# A helical minibinder against the small subunit of nitrite reductase

The binder covered a patch of strands and loops on the small subunit of nitrite reductase [NAD(P)H] from Bacillota. A methionine, a leucine, a cysteine and a histidine formed the middle of this surface, and charged side chains lined its rim.

Target sequence: MLTKIQVARLDEIDRLGARTVTIGDREVAIFRLSDGTVRALENRCPHKAGRLSEGMVCGAAVHCPLHDWKIDLNSGQVREPDHGQVTVYETEIDEKDGAIYISL

Starting binder, 90 residues: SRAALRRARRAQRRISQDILRELRVDPIMTREEREEILAFLRAEIGRYGDSPEVIARVLASIAPEYPPEVQRLLRRKARQLERLARRLAQ

Co-folded model of the target and the binder:
Amino acid sequence: MLTKIQVARLDEIDRLGARTVTIGDREVAIFRLSDGTVRALENRCPHKAGRLSEGMVCGAAVHCPLHDWKIDLNSGQVREPDHGQVTVYETEIDEKDGAIYISL
Amino acid sequence: SRAALRRARRAQRRISQDILRELRVDPIMTREEREEILAFLRAEIGRYGDSPEVIARVLASIAPEYPPEVQRLLRRKARQLERLARRLAQ
Repeated sequence: MLTKIQVARLDEIDRLGARTVTIGDREVAIFRLSDGTVRALENRCPHKAGRLSEGMVCGAAVHCPLHDWKIDLNSGQVREPDHGQVTVYETEIDEKDGAIYISL
Repeated sequence: SRAALRRARRAQRRISQDILRELRVDPIMTREEREEILAFLRAEIGRYGDSPEVIARVLASIAPEYPPEVQRLLRRKARQLERLARRLAQ
């Protein structure tokens, strides 16, 4: 059974921006894409632990602020020529009030 | 080192191209807004190149002409490009 946790509201996150939340010992980045949808990832680049929430969001990817590694926000995969994986959390939005939930 | 500089320059070019590609299809803006922004960018890029600094300057200068959500998007991109440009200049 997965636990749903409310982590933010849509109106708290600018499009192409991000918000962070800490759950236990993990920091999660919540990205809002230009189409209004959200993606939730572990807020840590696999290279040198750059905070992905501070990165530049383009389309459905984010460029890590430390060394510009490009991470796919759908899959968590680091794009070539670099390598690695970032944990992606499933998200759900309550249409009535814009609440954002992630499943752990 | 020279290898680190080459990696940084490749990443810079990729970021510039990603921004240009995003702007062509960004749903926050109307088609007319996208075309206008891209025209400003093409003019300056044609004169000064497609560096993060040039793109940041254009986005920051035109941002006030657009509705609030578009303005916030352009300003965010400009700030991030300014940081990238400053990092590579050092």

Binder helices 1 and 4 converged on target M56, surrounding it with I15, I19, K77, Q80 and L81, while the loop after helix 1 reached target R15 and S34. All structures and outcomes here were computed, and none was confirmed by experiment.

## A11K and K77L

Together, A11K and K77L left predicted binding essentially unchanged and were not kept. In helix 1, K11 still lay against target D68 and added a salt bridge to target D82. In helix 4, L77 only grazed target L16, giving up the lysine's contact with target M56 and its hydrogen bond to the V57 backbone. A gain may have offset a loss.

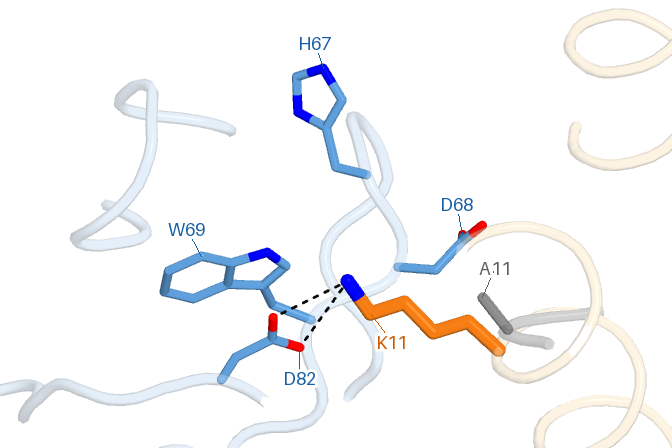
A11K near target D68 and D82, with the old side chain gray, the new one orange and target residues blue. In every panel, a dashed line is a polar contact in that particular model; the description keeps to bonds found in a majority of the models.

## R14E and L81M

With R14E and L81M, the modelled interaction got weaker, and the binder could not be placed reliably. Binder R14 had touched target H63 and K70 and hydrogen-bonded to the backbones of D68 and E80. Glutamate cannot donate those bonds and may be repelled by the acidic neighbours, although replacing binder L81, which rested on target M56, could also have contributed.

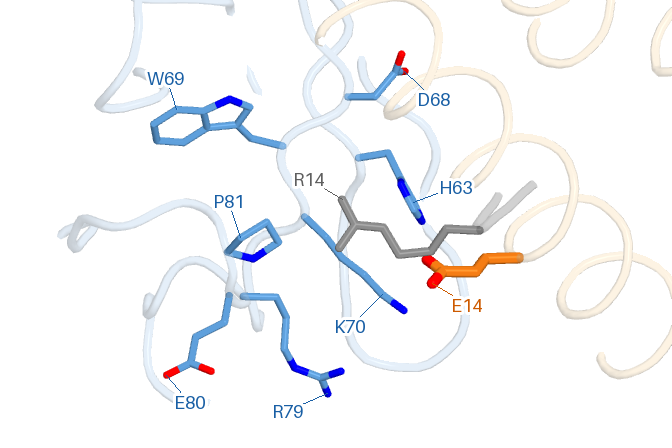
R14E among target H63, D68, K70 and E80.

## I19A

I19A alone was predicted to impair binding severely. The helix 1 isoleucine had leaned on target M56, and the variant had no dependable bound arrangement. Lost hydrophobic cover is a plausible cause, at least in the starting sequence.

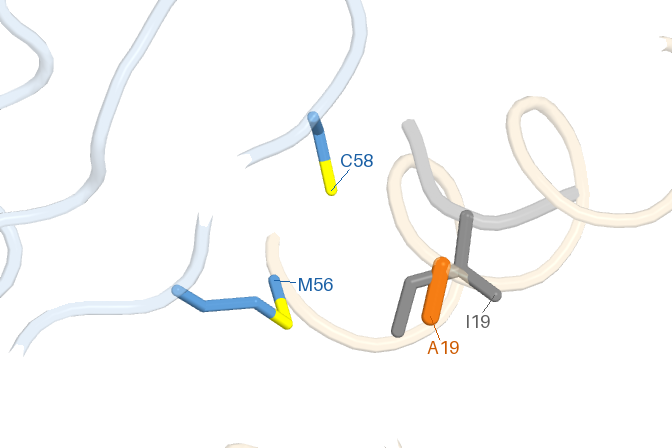
I19A beside target M56 and C58.

## L84M

L84M was predicted to destabilize the complex greatly. This helix 4 leucine had only brushed target D68, and the variant's placement was uncertain, so the contacts do not explain the drop.

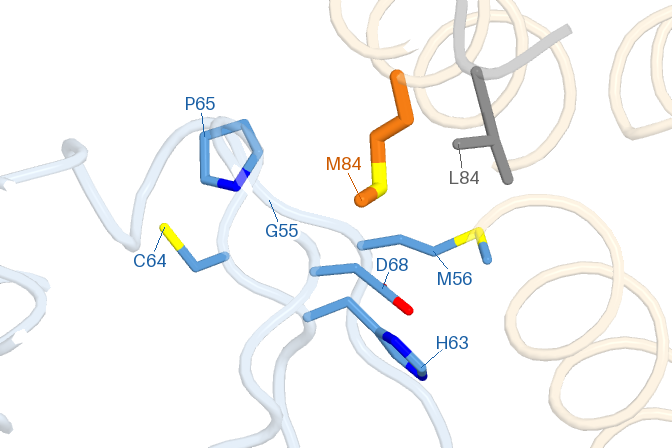
L84M facing target M56, H63, P65 and D68.

## D18E and E22L

The helix 1 pair D18E and E22L made the modelled interaction much weaker, leaving the docking unresolved. Binder D18 had touched target C58, hydrogen-bonded to H63 and formed a salt bridge with K70, a geometry that an extra methylene might upset. Binder E22, which had lain against target L16 and C58, lost its charge at the same time, so the effects cannot be separated.

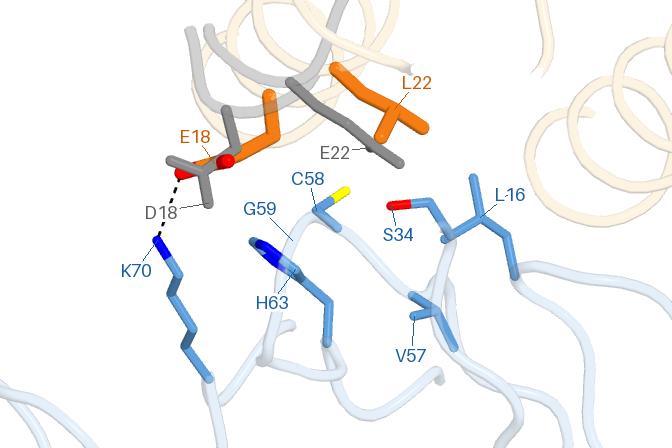
D18E and E22L with target L16, C58, H63 and K70.

## I28F

I28F was predicted to diminish binding. The loop isoleucine had sat against target R15 and S34. No trustworthy complex emerged with phenylalanine, whose rigid ring may be too bulky for this edge of the site.

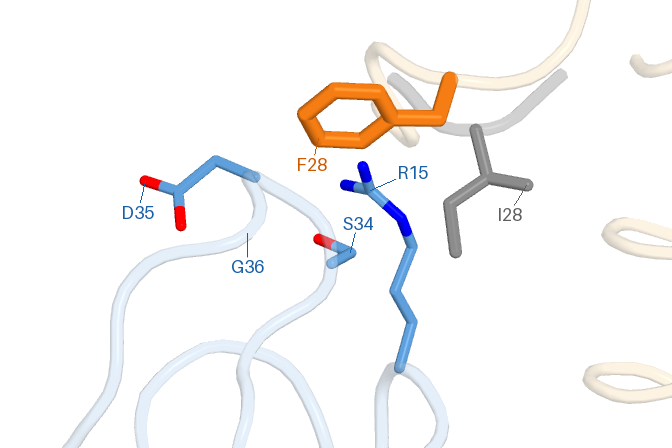
I28F next to target R15 and S34.

## K77R

K77R was predicted to improve binding and became the running best. Like lysine, arginine lay on target M56 and hydrogen-bonded to the V57 backbone. Its broader guanidinium group may serve that bond better, though contacts also shifted elsewhere: binder R76 came against target D14, while binder R72 lost its salt bridge there.

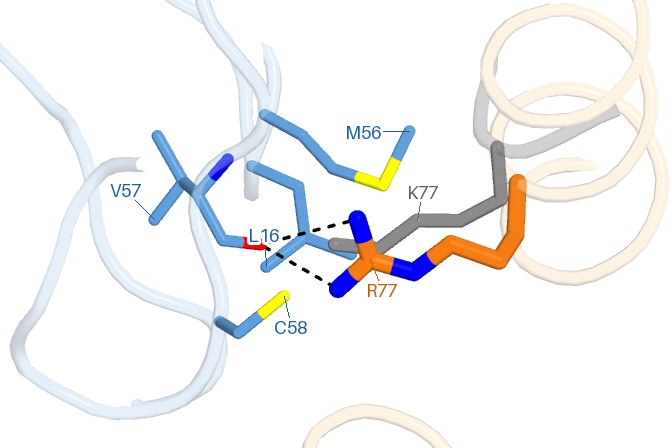
K77R alongside target M56 and V57.

## I19A, E65Q, E82R and L84M

Combining I19A, E65Q, E82R and L84M was predicted to stabilize the complex, and all four were carried forward. Where binder L84 had touched target M56 in the running best, the flexible methionine reached target H63, C64 and P65. Binder A19 lost the isoleucine's contact with target M56 and just skimmed C58, while binder Q65 and R82 made no lasting target contact.

I19A and L84M had each been strongly unfavorable alone, so context mattered. Perhaps the smaller residue 19 let the helices settle in a way that suited methionine, but binder R77 or the other two mutations could equally be involved.

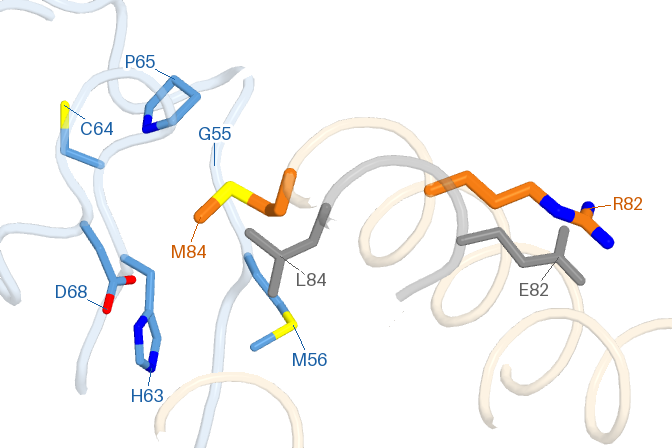
L84M and E82R, shown with target M56, H63, C64 and P65.

## D18E and L73R

D18E with L73R was predicted to diminish binding sharply, and no clear binding mode remained. Lengthening binder D18 may again have disturbed its bonds to target H63 and K70. However, L73R also put a charge where helix 4 had made a hydrophobic contact with target L16.

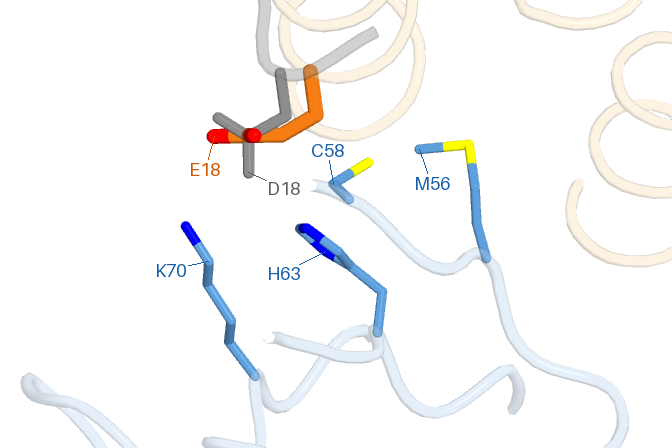
D18E near target C58, H63 and K70.

## R77Q

The modelled interaction got far weaker with R77Q. Glutamine touched target L16 but lost both the M56 contact and the V57 backbone bond, probably for lack of reach. Leucine had given up the same contacts at no net cost, but it had replaced lysine in a different background and came with A11K.

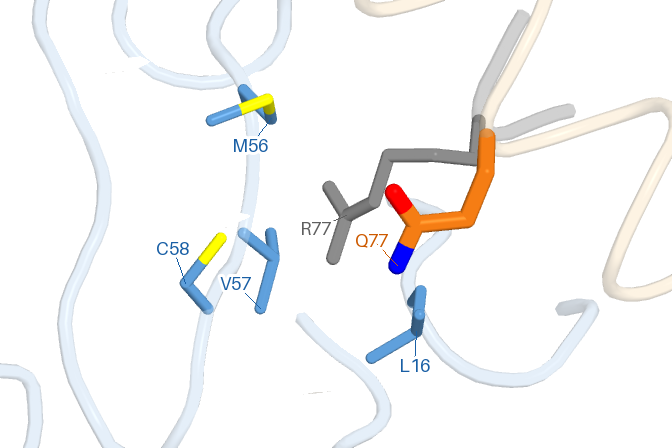
R77Q beside target L16, M56 and V57.

## S61A, P67D, R77K and M84L

The variant carrying S61A, P67D, R77K and M84L was predicted to impair binding greatly, and its position on the target was uncertain. Binder S61 and P67 had made no regular target contact. Suspicion therefore falls on the two reversions, which removed the arginine at target V57 and the methionine at target H63 to P65, though neither was isolated here.

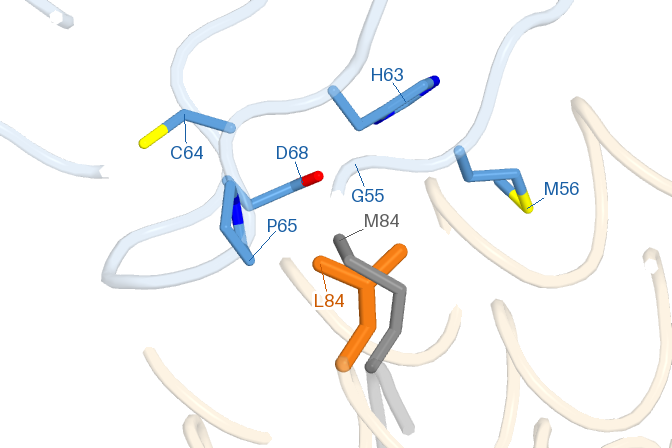
M84L opposite target H63, C64 and P65.

## R14Q, I15V, R77E and R83Y

R14Q, I15V, R77E and R83Y together were predicted to destabilize the complex severely, with no reliable docking. Binder R14 had paired with target D68, and binder R77 and R83 had bonded to the backbones of target V57 and E54. Stripping these arginines probably suited the acidic rim poorly, and valine offered less bulk than binder I15 against target M56.

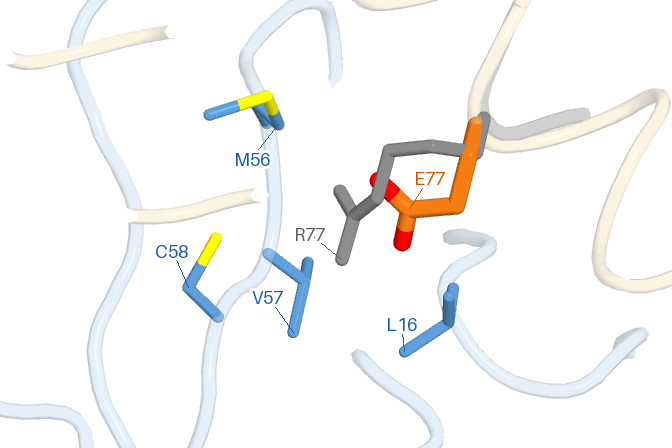
R77E near target M56 and V57, with the variant superimposed on the earlier design's pose.

## E22D and I28L

E22D and I28L were predicted to boost binding, giving a new running best. Binder D22 kept the contact with target C58 and the bond to the G59 backbone, but dropped the glutamate's bond to target S34. Binder L28 met target R15 as isoleucine had. With no new contact, the gain has no evident explanation.

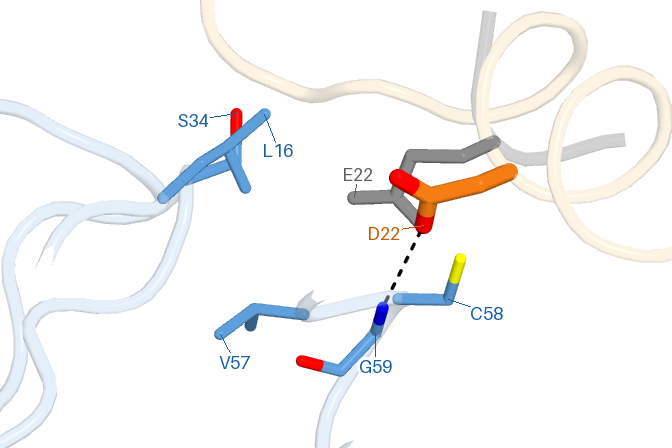
E22D with target S34, C58 and G59.

## R76T

R76T made the modelled interaction stronger and was kept. The helix 4 arginine had stretched across target D14, L16 and G17, forming a salt bridge with D14. Threonine touched only L16, and binder R77 now reached that leucine too. A compact side chain may allow a closer fit here, worth more than an exposed salt bridge.

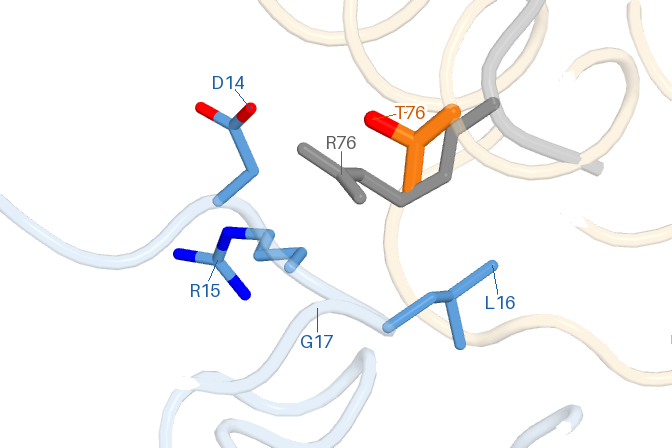
R76T against target D14, L16 and G17.

## A11N, I15Y, D18Q and T76Y

Introducing A11N, I15Y, D18Q and T76Y was predicted to diminish binding drastically, and the complex was poorly defined. The tyrosines may have crowded the sites where binder I15 met target M56 and H63 and binder T76 met target L16. D18Q also removed the charge that paired with target K70, and A11N added bulk beside target D68. Any of these could have contributed.

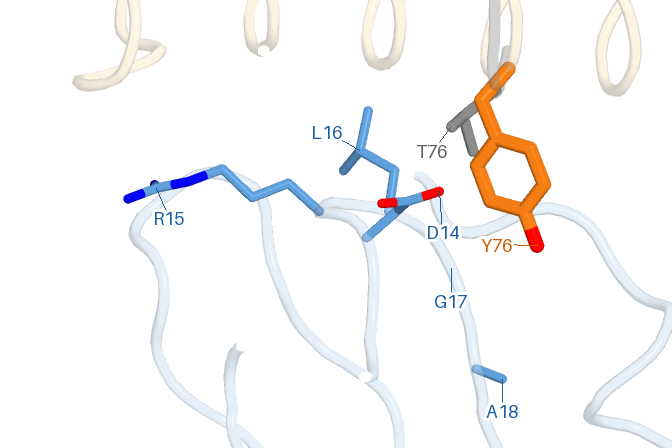
T76Y near target D14, L16 and G17.

## L5A

L5A made no appreciable difference to predicted binding, so the running best stayed. Neither side chain engaged the target from this early turn of helix 1.

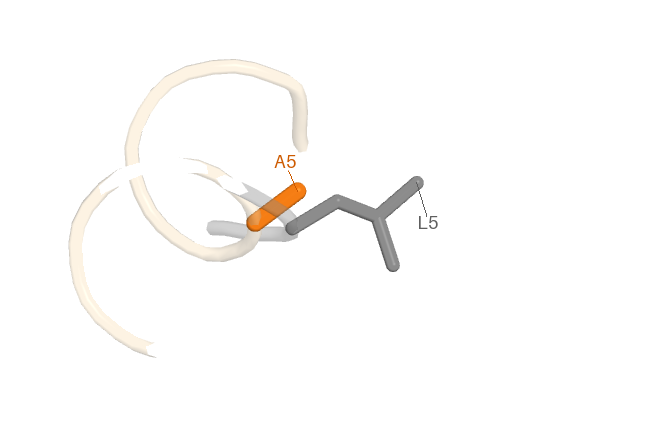
L5A, with no target residue near enough to draw.

## A11N and T76D

With A11N and T76D, the modelled interaction became much weaker. Binder N11 still touched target D68, but D76 traded the threonine's contact with target L16 for a negative charge close to target D14. Binder A19, P27 and R77 also lost contact with target M56, S34 and L16, respectively. Repulsion is the likeliest cause, although A11N may share responsibility.

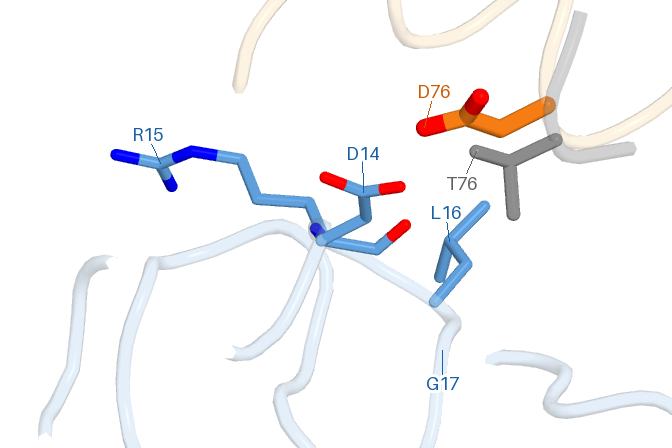
T76D beside target D14 and L16.

## The final design and what the target wants

The best design was the variant that added R76T. It carried I19A, E22D, I28L, E65Q, R76T, K77R, E82R and L84M, and its confidently modelled interaction was far stronger than that of the start.

Final sequence: SRAALRRARRAQRRISQDALRDLRVDPLMTREEREEILAFLRAEIGRYGDSPEVIARVLASIAPQYPPEVQRLLRTRARQLRRMARRLAQ

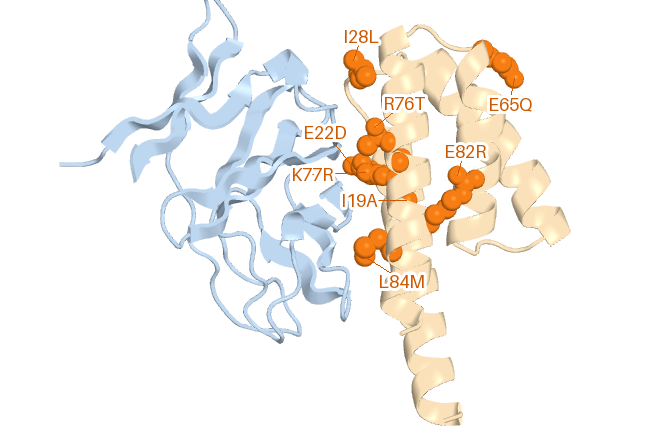
The final complex, with the target pale blue, the binder pale orange and side chains that differ from the start as orange spheres.

The predictions favor a largely nonpolar collar around target M56, supplied by binder I15, A19, L81 and M84 and the stems of R77 and Q80. Alanine at 19 and methionine at 84 were favored only as part of a combination. The clearest single preferences are arginine at 77, long enough to bond to the target V57 backbone, and a compact, neutral threonine at 76, which joins binder L73 on target L16.

Around this core, the favored designs match the target's polar groups: binder R14 with target D68, binder D18 with target H63 and K70, binder D22 with the target G59 backbone, and binder R83 and R87 with target E54. An aliphatic residue at binder position 28 suits target R15.

The predictions argue against phenylalanine at 28 and glutamine at 77. Less certainly, because these came in combinations, they also disfavor replacing binder D18 or introducing acids at 14, 76 or 77, arginine at 73, or tyrosine at 15 or 76.